Antibody side chains at the helix and strand surface of an ABM domain

How does an antibody cover a greasy patch of protein while also satisfying the polar groups in and around it? That is the problem posed by our target, an ABM domain-containing protein from Bacillales. Its strands and helices present leucines, isoleucines and valines alongside glutamates and a lysine, whose charges are costly to bury without a partner.

The target sequence is: MIIIHAFLKVEPIHRNEFLEQAKKVTMPSQEEEGNISYQFFEDPEQPNEFVFIEKWKDQAAITYHEQTSHFKTFVSNVPGLLREPLHVELFEAAARQ

We start from this antibody Fv: VH: EVQLVQSGAEVKKPGSSVKVSCKASGGTFRNYIFSWVRQAPGQGLEWMGGILLIFGTINYAQKFQGRVTITADESTSTAYMELSSLRSEDTAVYYCARPLWYFYDEEIWGQGTLVTVSS VL: NFMLTQPHSVSESPGKTVTISCTRSSGDIADSFVYWYQQRPGSAPTTVIYRDNSRASGVPDRFSGSIDSSSNSASLTISGLKTEDEADYYCQSTGSSSTTLVFGGGTKLTVL

Modelled complex:
């Protein structure tokens, strides 16, 4: 299992457009066979600071995700809405039951 | 602000090896794809291989498998390409290039390293 | 596993518009981002277009990139052509993994 955290600091004037783009990418990403989960959250203490928390079966699932139109649309439209460049963390993990 | 600075030009004899370095400044080294591309005189760009540290992924072009080794040192923010069993046709300019993984930002190129293989 | 085919050369007069094609042999051109590089003699390549249609820093807006799924191709269009645009141009896409690059053969642009 691979976990991705994508951190986004959104310019306040771009908040509504960002939320539209975030919603547009979420459901199609959740429908991908290789997706375990795909959600985004906002820091309640720091408005307009978001994180996408993504869980993927393996690297092949992520490579497929990168080829989708919803991924390409998101990464084309979102960087211009941010105060600073996107920050990504990746973890290889196994769930403990 | 992101820059790639490569090691200097080298003159090598056939049968020897060369190791070219590519030092990155700025950004998060672990998230970048370091690609190695060469260009022989009067020829096009030829992909040799690439490394993505965050997955530990390394791929080589079939033409260079067995002769090329790509490594990286996160502590020094430096990627390396070593080409062994050099021949005269390996005379080329060797480039490193780096896109941001996952978001596919603007690709930044190193200045190039001339490797001349002469007998 | 796939090839990118570019015309070997194109030429056009100053002030005119030129389009350089990049055709993918198999699979869908839209499956990965297309990059365009400019290379002048004796210099390293520089990015002019990334993510299909985004201009790199300092690149004039007369440079544009596009994707045509029906012809399975990408295009670099340069309007208002200037003599300094004379260079070699390469398209590039990713292969079966994010570390695998596929380059087009390059196109020599001559400005006459």
């Amino acid at each position: 299992m691979i976990i991705i955290h994508a951190f986004l600091k959104v310019e306040p004037i771009h908040r509504n457009e960002f939320l539209e783009q975030a919603k547009k990418v979420t459901m199609p990403s959740q429908e991908e066979e290789g997706n375990i989960s795909y959600q985004f959250f906002e820091d309640p203490e720091q408005p307009n600071e978001f994180v996408f928390i993504e869980k993927w079966k393996d690297q092949a699932a992520i490579t497929y995700h990168e080829q989708t139109s919803h991924f390409k649309t998101f990464v084309s439209n979102v960087p211009g809405l941010l105060r600073e460049p996107l920050h990504v963390e990746l973890f290889e993990a196994a769930a403990r039951q | 602000e992101v820059q790639l600075v490569q090691s200097g030009a080298e003159v090598k004899k056939p049968g020897s090896s060369v190791k070219v370095s590519c030092k990155a400044s700025g950004g998060t080294f672990r998230n970048y794809i370091f690609s190695w591309v060469r260009q022989a005189p009067g020829q096009g760009l030829e992909w040799m291989g690439g490394i993505l540290l965050i997955f530990g992924t390394i791929n080589y072009a079939q033409k260079f498998q067995g002769r090329v080794t790509i490594t990286a040192d996160e502590s020094t923010s430096t990627a390396y390409m070593e080409l062994s069993s050099l021949r005269s046709e390996d005379t080329a300019v060797y480039y490193c290039a780096r896109p941001l993984w996952y978001f596919y930002d603007e690709e930044i190129w190193g200045q190039g390293t001339l490797v001349t293989v002469s007998s | 596993n796939f090839m990118l085919t570019q015309p070997h050369s194109v030429s056009e007069s100053p002030g005119k518009t030129v389009t350089i094609s990049c055709t993918r042999s198999s699979g869908d051109i839209a499956d990965s981002f297309v990059y365009w590089y400019q290379q002048r003699p004796g210099s390293a390549p520089t990015t002019v277009i990334y993510r299909d249609n985004s201009r790199a820093s300092g690149v004039p807006d007369r440079f544009s990139g596009s994707i045509d799924s029906s012809s399975n191709s990408a295009s670099l269009t340069i309007s208002g052509l200037k003599t300094e645009d004379e260079a070699d141009y390469y398209c590039q896409s990713t292969g079966s993994s994010s570390t695998t690059l596929v380059f087009g053969g390059g196109t020599k642009l001559t400005v006459l």

All structures and outcomes here are computed predictions, and none has been confirmed by experiment. Binder residues carry H: for the heavy chain or L: for the light chain, and residues without a prefix belong to the target. Numbering runs sequentially along each chain rather than following an antibody scheme.

In the starting model, CDR-H2 rests against Leu90 and Gln59. CDR-H3 supplies an aromatic run from H:Trp101 to H:Tyr104, and the light chain gathers around Lys72 and Val75. Each mutant is made from, and compared with, the best design so far, which we call the working design.

We begin with H:F55M, and our calculations indicate that it favors complex formation. In CDR-H2, H:Phe55 lies against Ile2, Gln59, Ile62 and Leu90. Methionine gives up Ile2, keeps the others and adds a backbone hydrogen bond to Gln59, while neighboring H:Ile54 gains Val88. A flexible, unbranched side chain may let the loop settle more comfortably than a rigid ring does. We carry this mutation forward.

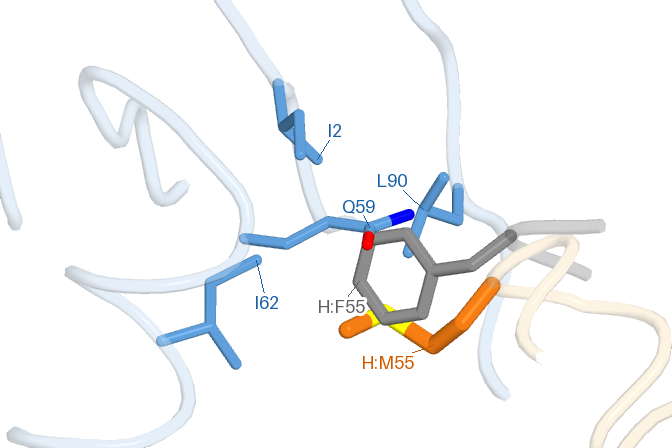
H:F55M is shown with the old side chain in gray, the new one in orange, and target residues Ile2, Gln59, Ile62 and Leu90 in blue. Only one of the repeated predictions is pictured each time, with dashes for its possible hydrogen bonds; a bond that most other predictions lack is treated as absent in the text.

Relative to the working design, combining H:M55L, H:L100S and L:D31N makes a poorer predicted binder. H:Leu55 reaches Ile2 but loses Ile62, Leu90 and the hydrogen bond to Gln59. L:Asn31 only grazes Gln67, where the aspartate packs, and H:100 makes no lasting contact as either residue. The losses at H:55 are a plausible cause, though we cannot separate the mutations.

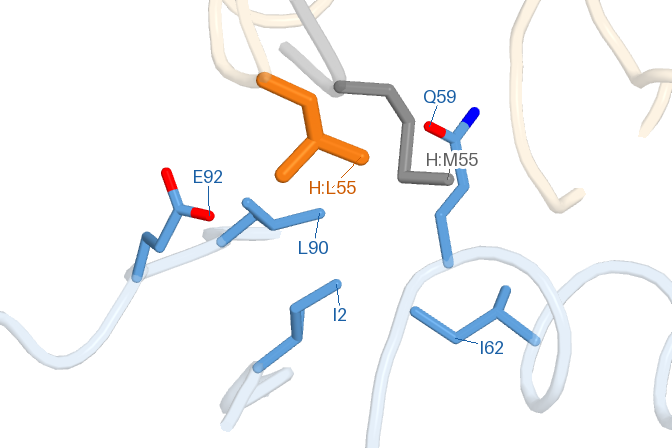
H:M55L is shown with target residues Ile2, Gln59, Ile62, Leu90 and Glu92.

With the working design as the baseline, the set H:M55I, H:T57S and L:T94S lowers predicted affinity. Isoleucine keeps Gln59 and Leu90 but lacks methionine's Ile62 contact and backbone hydrogen bond. H:Ser57 loses a faint touch on Gln59, and L:94, in CDR-L3, stays clear of the target. Branching at H:55 may fit this surface less well, although the serines could contribute.

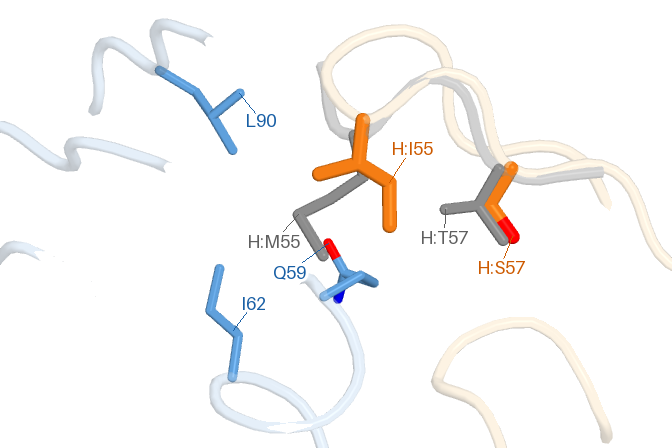
H:M55I and H:T57S appear beside target residues Gln59, Ile62 and Leu90.

The mutant carrying H:N31Y, H:Y102R and L:S96G is predicted to bind far less tightly than the working design. It yields no reliable bound structure, so we can only consider what is removed. H:Asn31 and L:Ser96 are marginal contacts, whereas H:Tyr102 lies against Ala6, Leu86 and Val88 and hydrogen bonds to Glu54. Arginine might seem a natural partner for glutamate, but its charge may be hard to accommodate among those nonpolar neighbors.

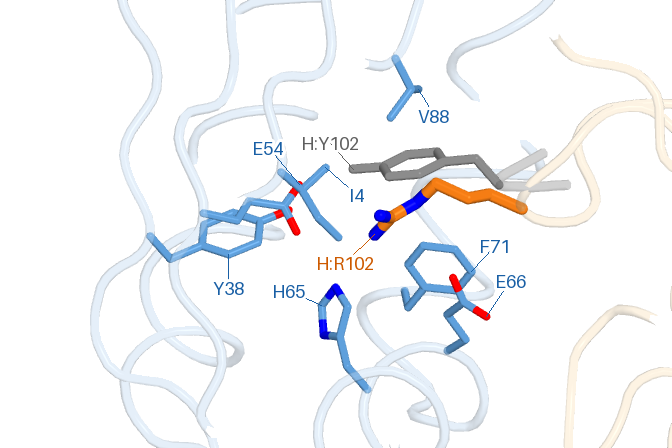
H:Y102R is shown among target residues including Ile4, Glu54, His65, Glu66 and Phe71.

The H:I54L mutant shows greatly reduced binding in the model. H:Ile54 spans the strand residues Val88, Glu89 and Leu90, but leucine retains only Leu90, and adjacent H:Met55 loses Ile62. Since leucine and isoleucine are isomers, shape is the likely issue: moving the branch one carbon outward appears to spoil the fit.

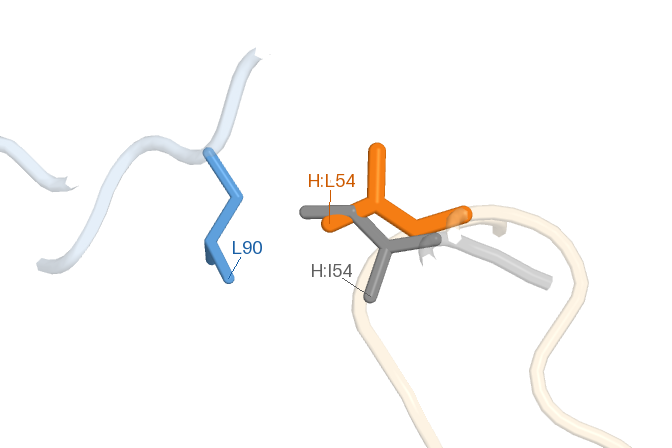
H:I54L is shown by target Leu90, with the old binder laid onto the new pose.

For H:I54Y, our calculations indicate that complex formation is strongly disfavored. Tyrosine keeps Glu89 and Leu90 and even adds a hydrogen bond to the Leu90 backbone, but like leucine it loses Val88. The added bond apparently cannot replace isoleucine's close fit along the strand.

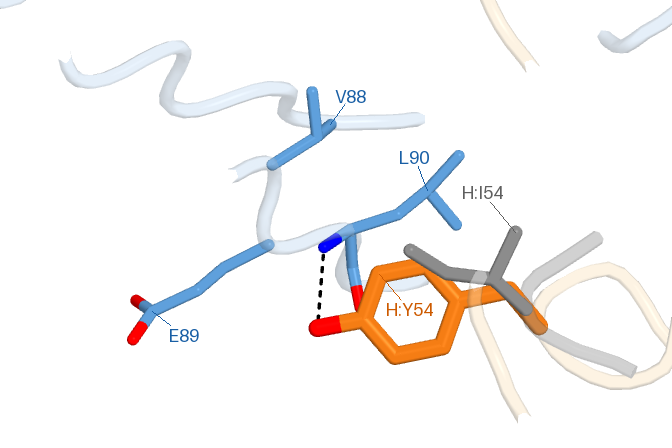
H:I54Y appears with target residues Val88, Glu89 and Leu90.

Together, H:R30K, H:N31I and L:D28S make a better predicted binder than the working design. In CDR-H1, H:Lys30 now brushes Val88, and H:Ile31 skims Leu86 as well as Val88. L:28 has no stable contact before or after. Isoleucine may suit this nonpolar edge better than asparagine, but such faint contacts explain little, and no single mutation can take the credit. All three join the working design.

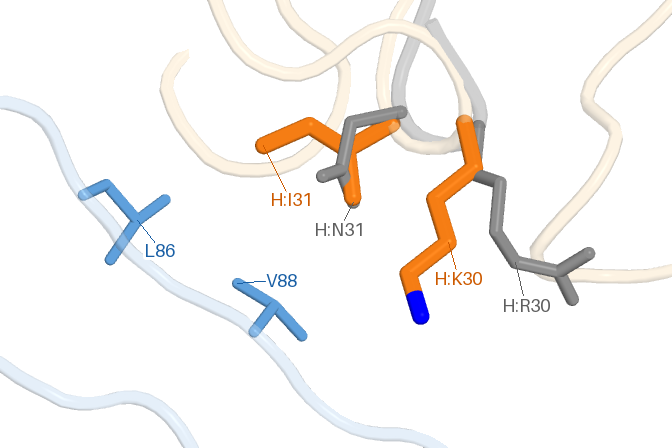
H:N31I and H:R30K are shown near target residues Leu86 and Val88.

Against that new baseline, H:P99T raises computed affinity. This position lies at the base of CDR-H3, and neither residue holds a contact with the target. Farther along the loop, Val88 changes partners from H:Tyr102 to H:Trp101. Replacing proline frees the backbone and restores an amide hydrogen, so the benefit may come indirectly through loop shape. We keep the threonine.

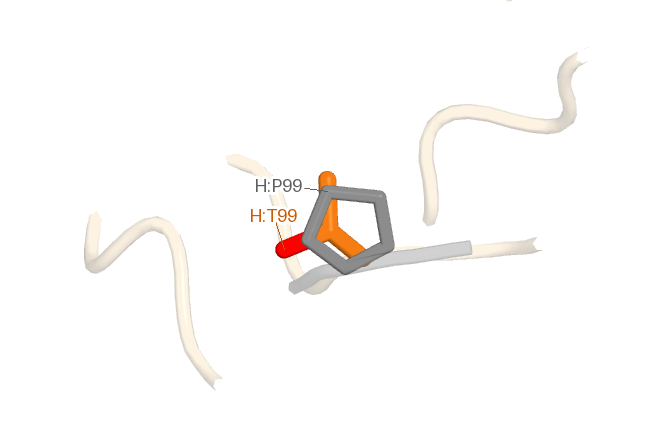
H:P99T is shown with no target residue close enough to be drawn.

The L:A30S mutant is expected to bind about as tightly as the working design. Both residues make a backbone hydrogen bond from CDR-L1 to Lys72, an interaction that presumably gains nothing from an added side-chain hydroxyl. Alanine stays.

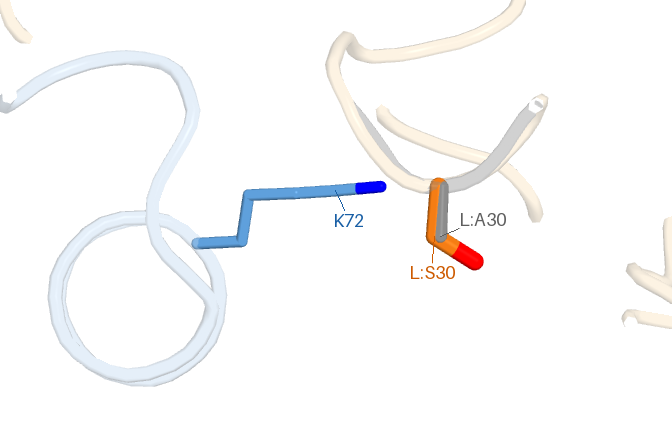
L:A30S appears beside target Lys72.

The L:S32W mutant shows essentially unchanged predicted binding. Serine's backbone hydrogen bond to Lys72 disappears, and tryptophan instead lies against Thr63, Glu66 and Gln67 on the helix. The new packing may roughly pay for the lost bond, and we retain serine.

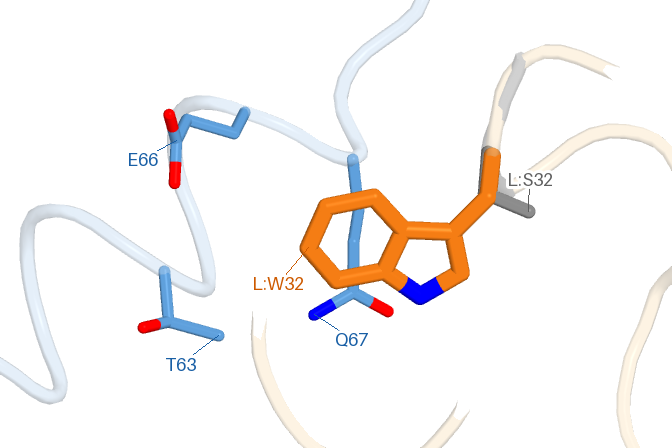
L:S32W is shown with target residues Thr63, Glu66 and Gln67.

Our calculations indicate that H:M55Y, H:Y102L and L:R51F together strongly disfavor complex formation. No dependable pose emerges, so the new contacts are unknown. Leucine cannot reproduce the hydrogen bond from H:Tyr102 to Glu54, and phenylalanine cannot replace the one from L:Arg51, in CDR-L2, to the Val75 backbone. A ring also returns to H:55. Any of these changes could contribute.

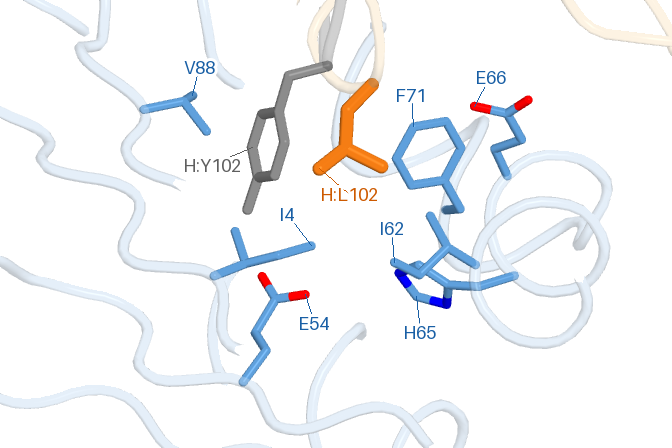
H:Y102L is shown among target residues including Ile4, Glu54, His65, Phe71 and Val88.

Relative to the working design, H:F103V makes the antibody a poorer binder in the model. H:Phe103 occupies a hydrophobic pocket lined by Leu8, Val75, Val78, Pro79, Leu82 and Leu86, whereas valine only just reaches Val75 and Leu86. It is suitably nonpolar, but probably too short to fill the space.

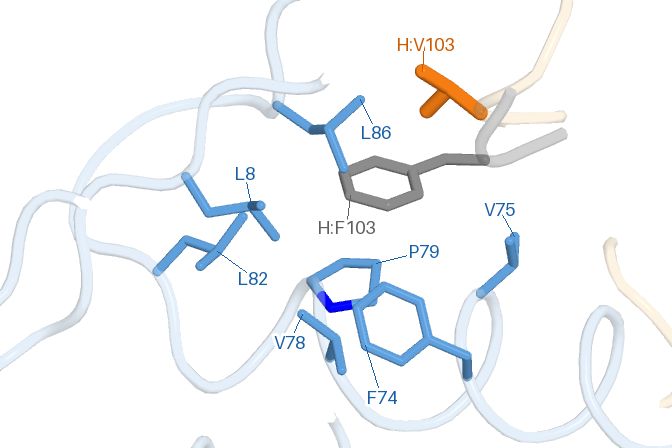
H:F103V appears with target residues Leu8, Phe74, Val75, Val78, Pro79, Leu82 and Leu86.

From the same baseline, H:L100F lowers predicted affinity. H:Leu100 by now rests on Leu86, and phenylalanine does too. Elsewhere, however, H:Ile54 and H:Trp101 lose Val88, which H:Tyr102 picks up, and H:Phe103 loses Val78. The larger ring seems to disturb its neighbors without finding a new partner of its own.

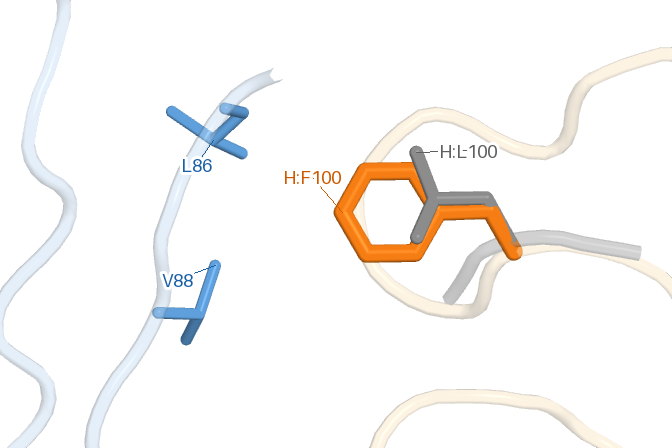
H:L100F is shown beside target residues Leu86 and Val88.

The mutant with H:M55Q, H:Y104M and L:S32K is computed to bind less tightly than the working design. Glutamine is about as long as methionine but polar, and it makes only glancing contact with Gln59, Ile62 and Leu90. H:Met104 keeps tyrosine's packing without its hydrogen bond to Glu66, and L:Lys32 trades the backbone bond to Lys72 for contact with Gln67. Each site gives something up, so this mutant alone cannot locate the cost.

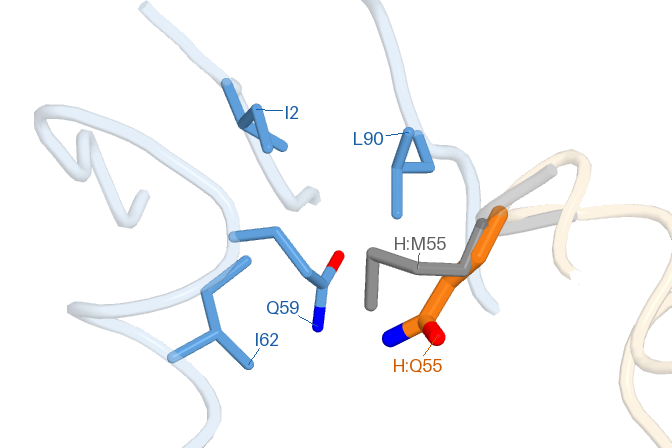
H:M55Q appears with target residues Ile2, Gln59, Ile62 and Leu90.

The L:S32N mutant shows about the same modelled binding as the working design. Asparagine loses the backbone hydrogen bond to Lys72 and sits loosely near that lysine and Gln67. With little new packing to compensate, this suggests that the bond is worth less than the tryptophan mutant might lead us to think. Serine remains.

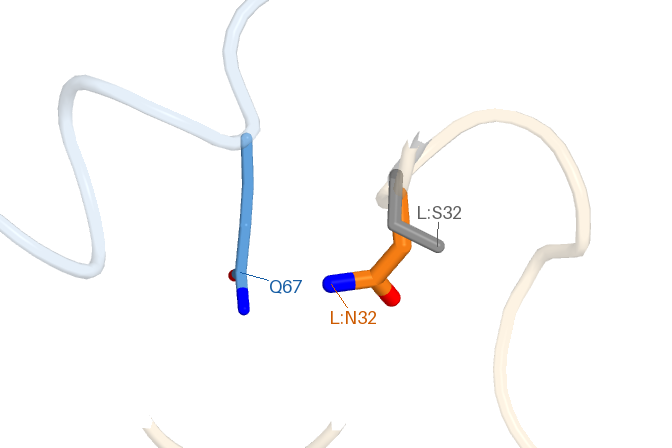
L:S32N is shown next to target Gln67.

Taking H:Y104M alone, our calculations indicate that it is roughly neutral toward complex formation. Methionine lies against Glu66 and Phe71 as tyrosine does, and the missing hydrogen bond to Glu66 seems dispensable. The earlier loss with H:M55Q and L:S32K therefore more likely reflects those mutations, or the combination. We keep tyrosine.

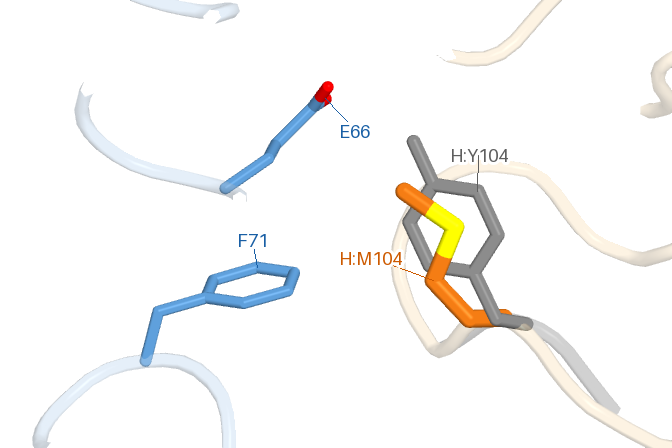
H:Y104M appears with target residues Glu66 and Phe71.

Compared with the working design, H:I54F, H:M55H and L:R51A make a far poorer predicted binder. The pose shifts, and H:Phe54 takes over methionine's contacts with Gln59, Ile62 and Leu90 while leaving Val88. H:His55 hydrogen bonds to Thr63 instead, and L:Ala51 loses arginine's bond to the Val75 backbone. The result agrees with the earlier sensitivity of H:54, though all three mutations may share in it.

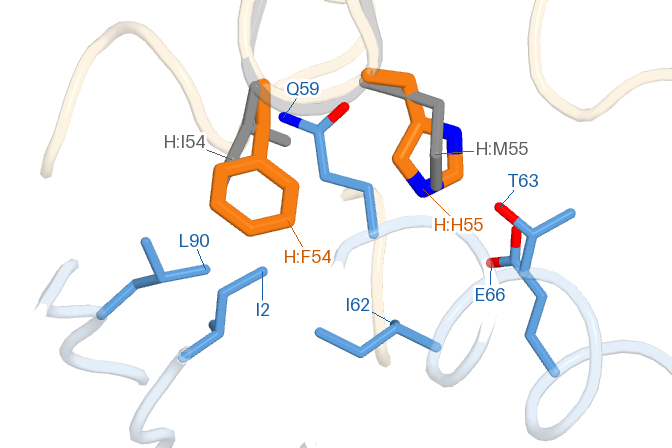
H:I54F and H:M55H are shown with target residues including Gln59, Ile62, Thr63 and Leu90, with the old binder laid onto the new pose.

H:T57A keeps predicted affinity near the baseline of the working design. Threonine and alanine both merely brush Gln59, so the hydroxyl appears to add little at this edge of CDR-H2. The mutation is not carried forward.

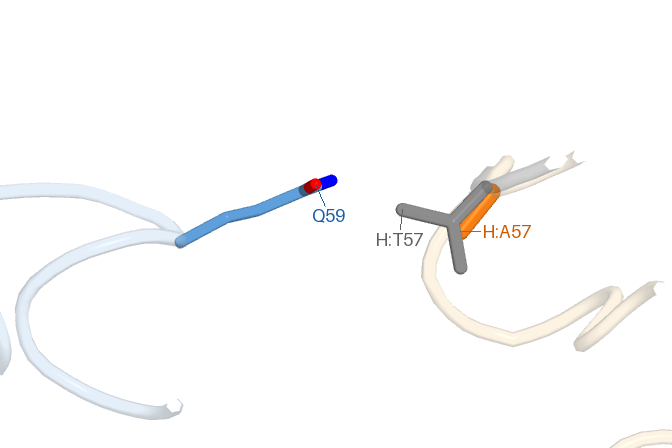
H:T57A is shown near target Gln59.

The best design overall thus carries H:R30K, H:N31I, H:F55M, H:P99T and L:D28S. It is predicted to bind far better than the start, and its interface is modelled with confidence.

Its sequence is: VH: EVQLVQSGAEVKKPGSSVKVSCKASGGTFKIYIFSWVRQAPGQGLEWMGGILLIMGTINYAQKFQGRVTITADESTSTAYMELSSLRSEDTAVYYCARTLWYFYDEEIWGQGTLVTVSS VL: NFMLTQPHSVSESPGKTVTISCTRSSGSIADSFVYWYQQRPGSAPTTVIYRDNSRASGVPDRFSGSIDSSSNSASLTISGLKTEDEADYYCQSTGSSSTTLVFGGGTKLTVL

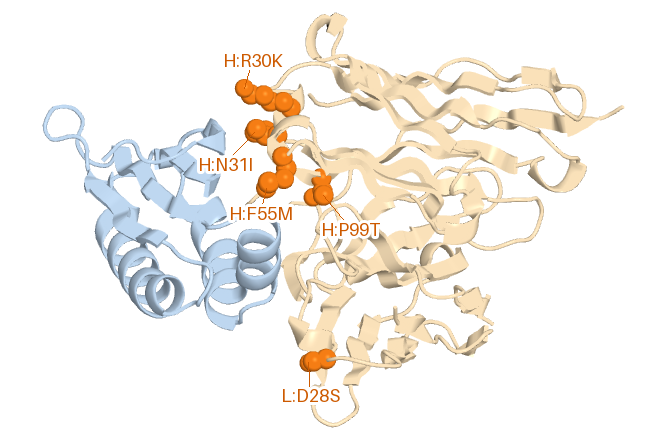
The whole final complex is shown with the target in pale blue, the binder in pale orange, and side chains that differ from the start as orange spheres.

So what does this target want from a binder? The predictions favor nonpolar side chains of quite particular shapes. In CDR-H2, that means isoleucine at H:54 against Val88 and Leu90, and flexible methionine at H:55 against Gln59, Ile62 and Leu90. In CDR-H3, they favor phenylalanine at H:103 to fill the hydrophobic pocket, leucine over phenylalanine at H:100, and threonine over proline at H:99. H:Lys30, H:Ile31 and L:Ser28 are favored only as a group.

The modelled interface also gives the target's polar groups partners. H:Tyr102 bonds to Glu54 and L:Arg51 to the Val75 backbone, and both look worth keeping, although they are replaced only alongside other mutations. H:Trp101 bonds to Glu66, L:Asp52 forms a salt bridge with Lys72, and L:Phe33 covers Lys72 and Val75, but no mutant tests them. There is some freedom at L:30, L:32, H:57 and H:104, where the single substitutions tried leave predicted binding about level.

The predictions argue against reshaping H:Ile54, shrinking H:Phe103 or enlarging H:Leu100, and against giving up close nonpolar packing for the sake of an extra hydrogen bond.